The target is the bacterial transcription elongation factor GreA.

Target sequence: METTEEIVLTQDGYEGMKKKLEAYRKVLHEDLPKKLKLAKEHGAELRENKEYLDIQRDQEFYEQEVRRLEELLEKAKIIDEKHISTKAVGIGSRVTLKDLKSNKTEEYELVSPAESDPEENKISNGSPVGRALMGQKKGAEIKVETPAGALRYKIVDIEKA

Starting binder sequence: MVLRSFVIPIPEEGLKVYVEVYDSDPKEVHLYFMRDDGSLLGHYVFQAPEEELEYMVRRRVELFVEALRRRRR

All structures and binding effects described here are predicted by computation, and none has been measured in a laboratory.

The first round introduces F64M into the binder's helix. Following this mutation, the binder is predicted to bind about as strongly as before. The phenylalanine lies against target P118 and E119, while methionine reaches only P118, so the aromatic ring seems dispensable. The starting design remains the template, the best design so far, on which each round builds.

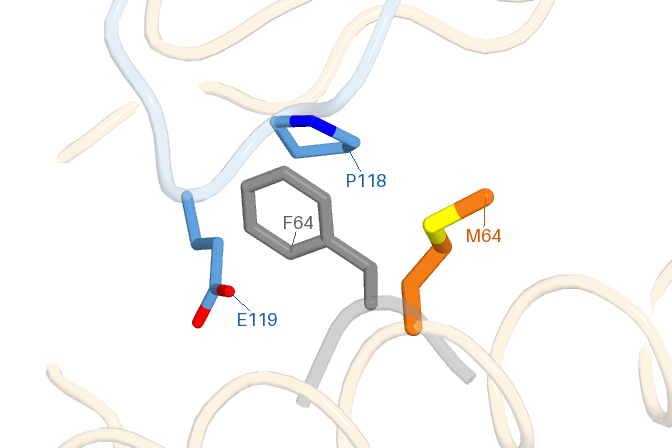
F64M beside target P118 and E119, with the old side chain in gray, the new one in orange and target residues in blue. The close-ups each come from a single predicted structure, whose polar contacts are dashed; a bond that most other predictions lack is treated as absent in the text.

Next come F33Y and Y44Q, in the binder's third and fourth strands, and R71H in the helix. Together they leave the predicted affinity essentially unaltered. Position 33 loses target P118, and Q44 only grazes target S116, where tyrosine covered S116, D117 and P118. H71 trades a salt bridge with target E120 for a hydrogen bond to E119. A new salt bridge between binder R59 and target D58 may offset some of the losses. The template stays.

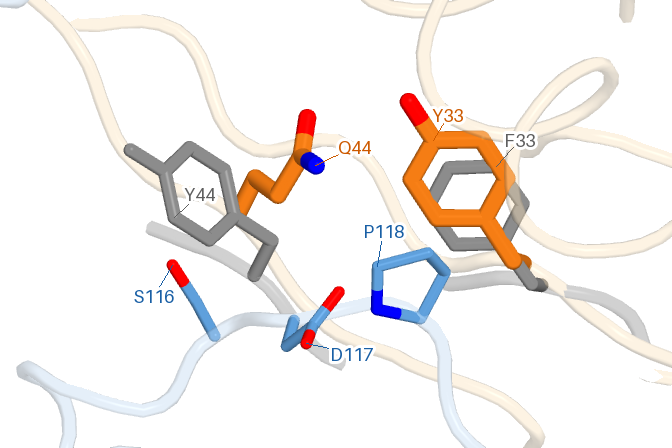
Y44Q and F33Y near target S116, D117 and P118.

With G42M, in the fourth strand, predicted binding comes out about equal to the template's. Glycine has no steady target contact, and methionine reaches target P118. Meanwhile binder F33 loses that same proline and F64 loses target E119, so the new contact may simply replace old ones. The mutation is not kept.

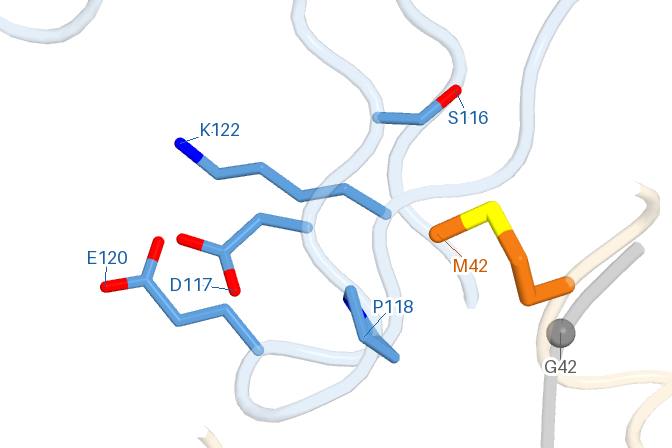
G42M with target S116, D117, P118, E120 and K122.

The next round combines Y32W and H43N in the strands with L63R in the helix. In the model, this set appears to boost binding. The larger ring of W32 retains target T146 and P147 and adds P128 and V144. N43 leaves target S127 and P128 to lie against V129 and hydrogen-bond to its backbone. R63 gives up leucine's contact with target F61 for a salt bridge to E119 and a hydrogen bond to Y24. Wider nonpolar coverage and new polar partners could each help, and all three mutations enter the template.

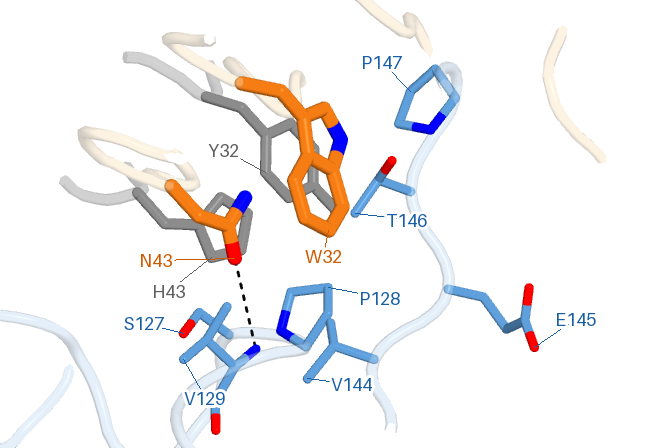
Y32W and H43N with target S127 to V129 and V144 to P147.

The variant carrying S39K and L40V in a binder loop, plus G42E in the following strand, has sharply decreased predicted affinity. It cannot be placed reliably on the target, so only the old contacts offer clues. S39 skims target D99 and S102, L40 rests on L151, and G42 is just within reach of Y108. Shortening the leucine or putting a charge beside that aromatic ring could be costly, but the effects cannot be separated. The template is unchanged.

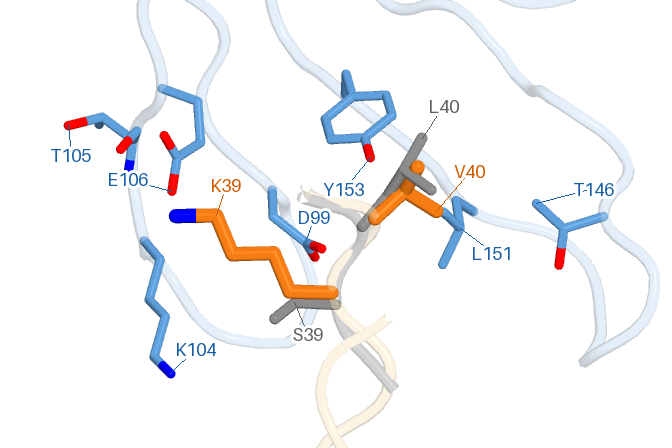
L40V and S39K, laid onto the template's pose, with target D99, K104, T105, E106, T146, L151 and Y153.

Following E52A, in the helix, the binder is expected to hold the target as strongly as before. The glutamate hydrogen-bonds to target Q64 but also sits near the like-charged E60. Alanine makes neither interaction, so losing an attraction and a repulsion may roughly cancel. The template keeps E52.

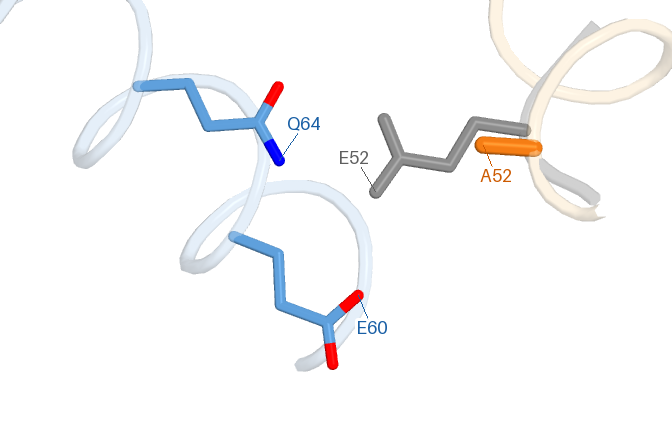
E52A near target E60 and Q64.

Within the binder, the combination of Y18M, D37Y and E52R decreases the computed affinity, and its bound arrangement is uncertain. In the template, Y18 in the second strand covers target P147 and A148, and D37 in the loop pairs with target K104. Replacing that ring or removing that charge may matter. Position 52 tolerated alanine, though that says little about a long, positive arginine. None of the three is adopted.

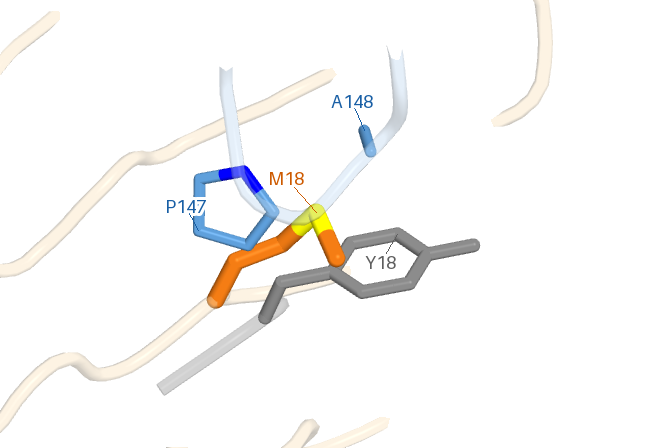
Y18M beside target P147 and A148.

With R71Q, near the end of the helix, modelled binding is about level with the template's. Arginine hydrogen-bonds to the backbone of target E119, and glutamine finds no lasting partner. That bond apparently contributes little, and the template stays.

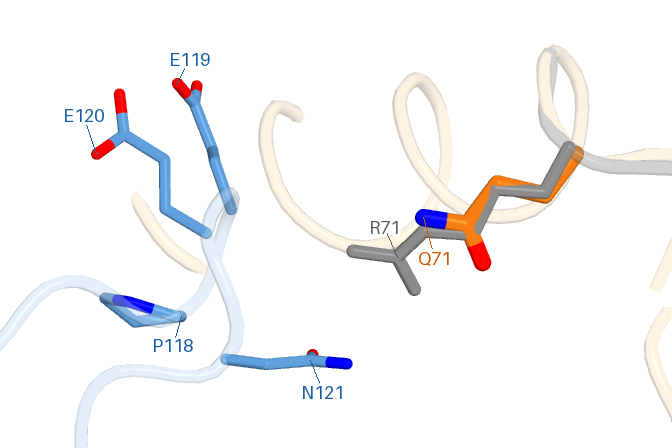
R71Q alongside target P118, E119, E120 and N121.

According to the prediction, Y55R in the helix appears to be neutral. The tyrosine lies along target R57 and F61 and hydrogen-bonds to D58. Arginine keeps none of this, and the hydrogen bonds from binder E52 to target Q64 and binder R63 to target Y24 also disappear. The contacts do not explain why so much can go at no evident cost. Y55 is retained.

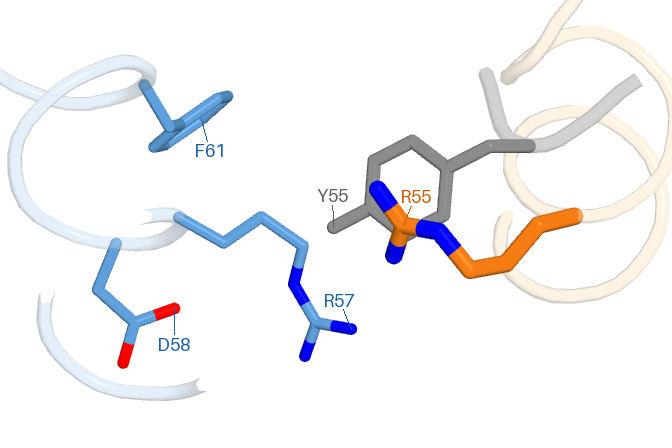
Y55R with target R57, D58 and F61.

For the variant with E20Q in the second strand and S39Q in the loop, predicted affinity is maintained. Q20 meets target P147 just as glutamate does, suggesting that this contact needs no charge. Position 39 stays peripheral, brushing target E106 instead of D99 and S102. The salt bridges from binder R35 to target E106 and binder D37 to target K104 both vanish, so they may be less important than they look. The template does not change.

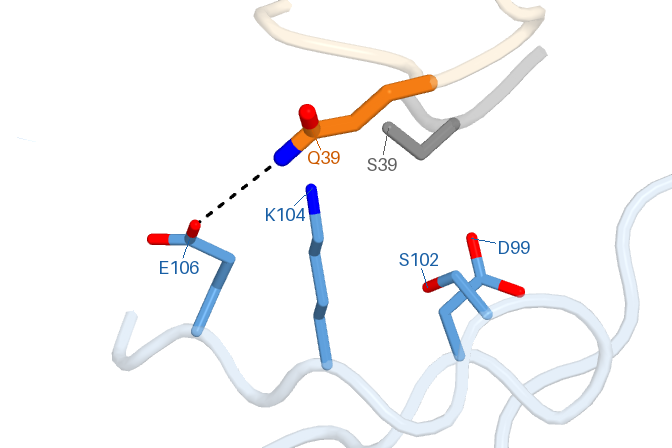
S39Q among target D99, S102, K104 and E106.

Following E20Q, this time with the strand mutations H30Y and V45I, the binder is predicted to bind about as well as the template. Each residue keeps its target partner: P147 for position 20, P128 for position 30 and S127 for position 45. The somewhat larger side chains at 30 and 45 find nothing new to touch, and the set is left behind.

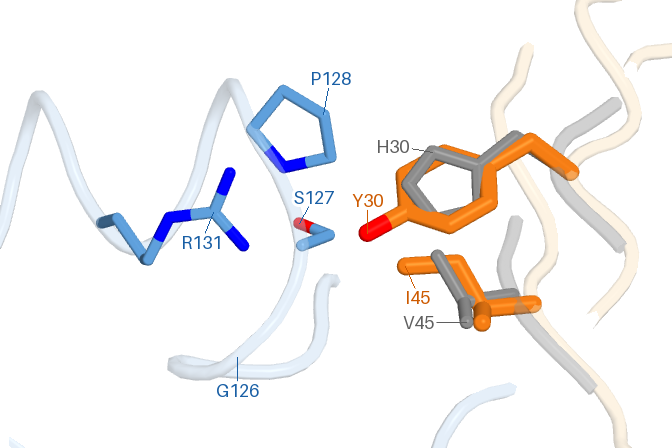
V45I and H30Y near target G126, S127, P128 and R131.

Within the binder's strands, W32Y, L41V and N43H together lower the expected affinity, and the model gives no trustworthy placement. Two of these restore starting residues, plausibly sacrificing tryptophan's broad coverage and asparagine's hydrogen bond to target V129. L41 bonds to target Y108 through its backbone, which valine could also do, so any effect there would probably be indirect. The template stands.

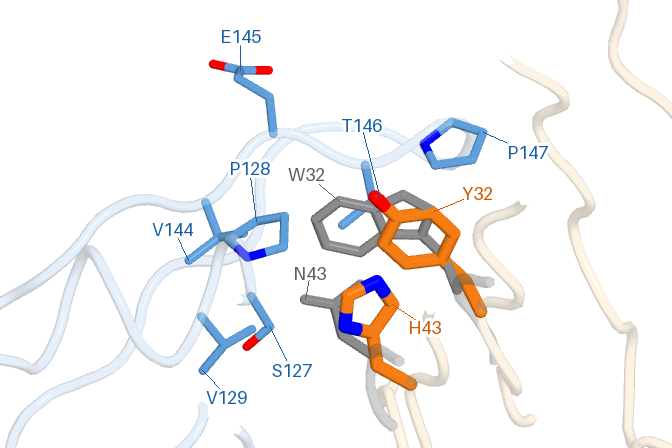
W32Y and N43H with target S127 to V129 and V144 to P147.

With Y18Q, R35A and L40K, predicted binding comes out far weaker than for the template. No dependable structure emerges. The mutations remove the ring over target P147 and A148, delete the third strand's salt bridge to target E106, and put a charge where leucine meets target L151. Since the salt bridge was lost harmlessly earlier, the two nonpolar contacts are the likelier causes, although neither is tested alone. The variant is discarded.

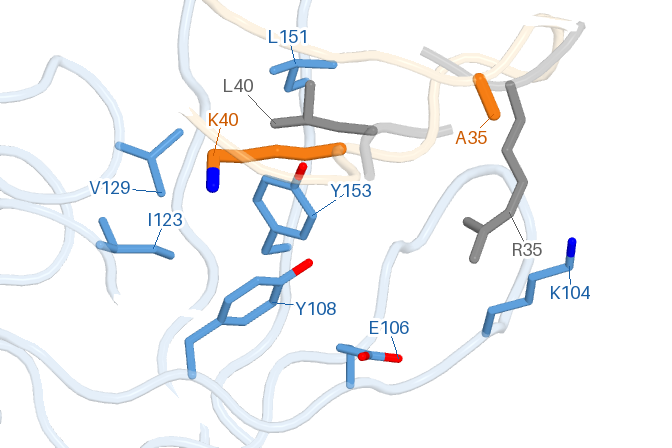
L40K and R35A with target K104, E106, Y108, I123, V129, L151 and Y153.

In the calculation, E20W paired with R63K appears to compromise binding, and leaves the binder's position unresolved. Tryptophan may be too bulky beside target P147, where glutamate and glutamine both fit. Lysine keeps the positive charge but lacks arginine's branched tip, so it may struggle to engage target Y24 and E119 at once. Either could be responsible, and neither is kept.

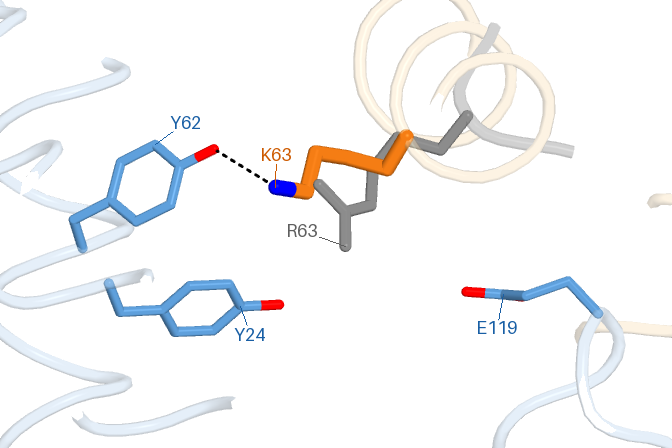
R63K near target Y24, Y62 and E119.

G42M now returns, on the template containing W32, N43 and R63. This variant's predicted affinity increases greatly. Where glycine hardly reaches target Y108, methionine nestles among Y108, P118, N121 and I123. A flexible, nonpolar side chain suits this largely hydrophobic space. In the starting design the same mutation reached only P118 and was neutral, so the intervening changes apparently position it to fill the site. M42 joins the template.

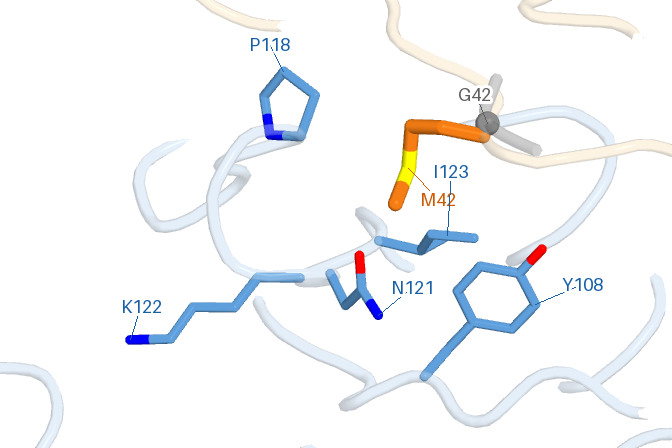
G42M among target Y108, P118, N121, K122 and I123.

Following W32Y and S39T, the binder is predicted to bind much more weakly. Tryptophan here spans target P128, V129, V144, T146 and P147, whereas tyrosine holds only T146 and P147. Threonine skims target D99, S102 and K104 just as serine does. The contacts therefore point to the smaller ring as the likely cause, though the two mutations are not separated. The template is retained.

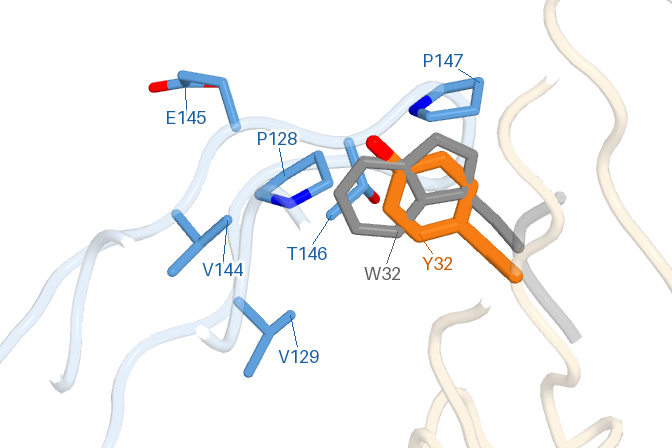
W32Y with target P128, V129 and V144 to P147.

Within the helix, M56L and R59K together increase the computed affinity. Methionine only grazes target Q64, while leucine settles against F61. K59 preserves arginine's contact with target F61, adds Y62 and forms a salt bridge with D58. Lysine seems well suited, since its carbon chain can lie along aromatic rings while its tip reaches an acid. The credit belongs to the pair, and both enter the template.

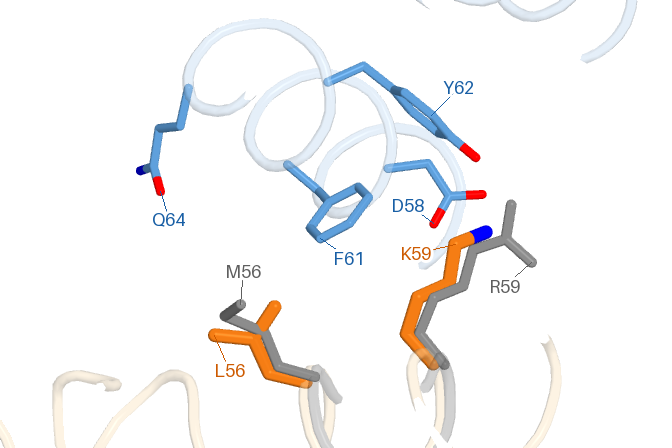
R59K and M56L with target D58, F61, Y62 and Q64.

With R63W, predicted binding comes out weaker than for the template. Tryptophan touches target Y24, F61, Y62 and E119 and hydrogen-bonds to Y62. However, it forfeits the salt bridge to E119 and the hydrogen bond to Y24, and binder R60 loses contact with target F61. The added bulk apparently cannot make up for those losses, so R63 stays.

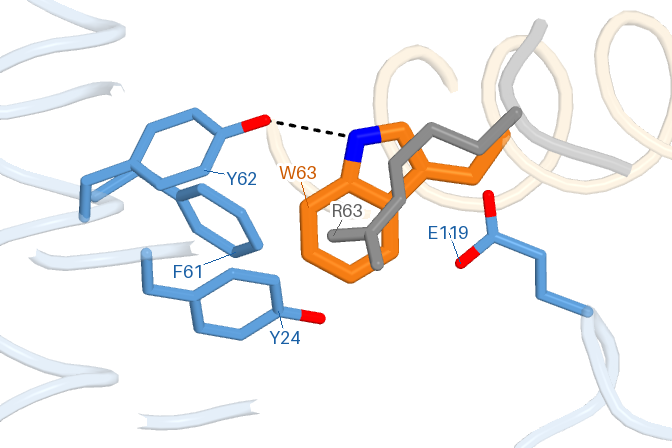
R63W among target Y24, F61, Y62 and E119.

The best design overall carries Y32W, G42M, H43N, M56L, R59K and L63R. It is predicted to bind far more strongly than the starting design, through a confidently modelled interface.

Final binder sequence: MVLRSFVIPIPEEGLKVYVEVYDSDPKEVHLWFMRDDGSLLMNYVFQAPEEELEYLVRKRVERFVEALRRRRR

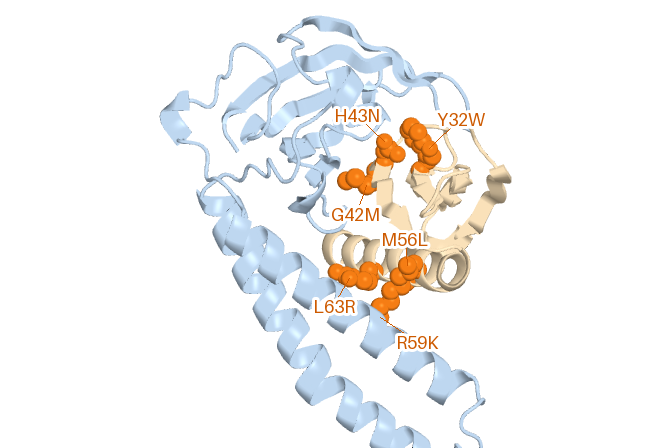
The final complex, with the target in pale blue, the binder in pale orange and side chains that differ from the start as orange spheres.

Against GreA, the predictions favor nonpolar side chains on the binder's strands that fit two target sites. One is tryptophan at 32, spanning target P128, V129, V144, T146 and P147. The other is methionine at 42, among target Y108, P118, N121 and I123, whose benefit appears only with W32, N43 and R63 in place. Asparagine at 43 supplies a hydrogen bond to the backbone of target V129. Binder Y18 over target P147 and A148, and binder L40 against target L151, look worth preserving, on evidence from combined mutations only.

On the helix, the predictions favor leucine at 56 against target F61, lysine at 59 reaching target D58, and arginine at 63 linking target Y24 and E119. Binder positions 52, 55, 64 and 71 each accept a substitution with little predicted effect, as do 20, 30 and 45 for modest changes.

The predictions argue against tryptophan at 63 and, with less certainty, against a smaller ring at 32, a charge at 40 or 42, and extra bulk at 20.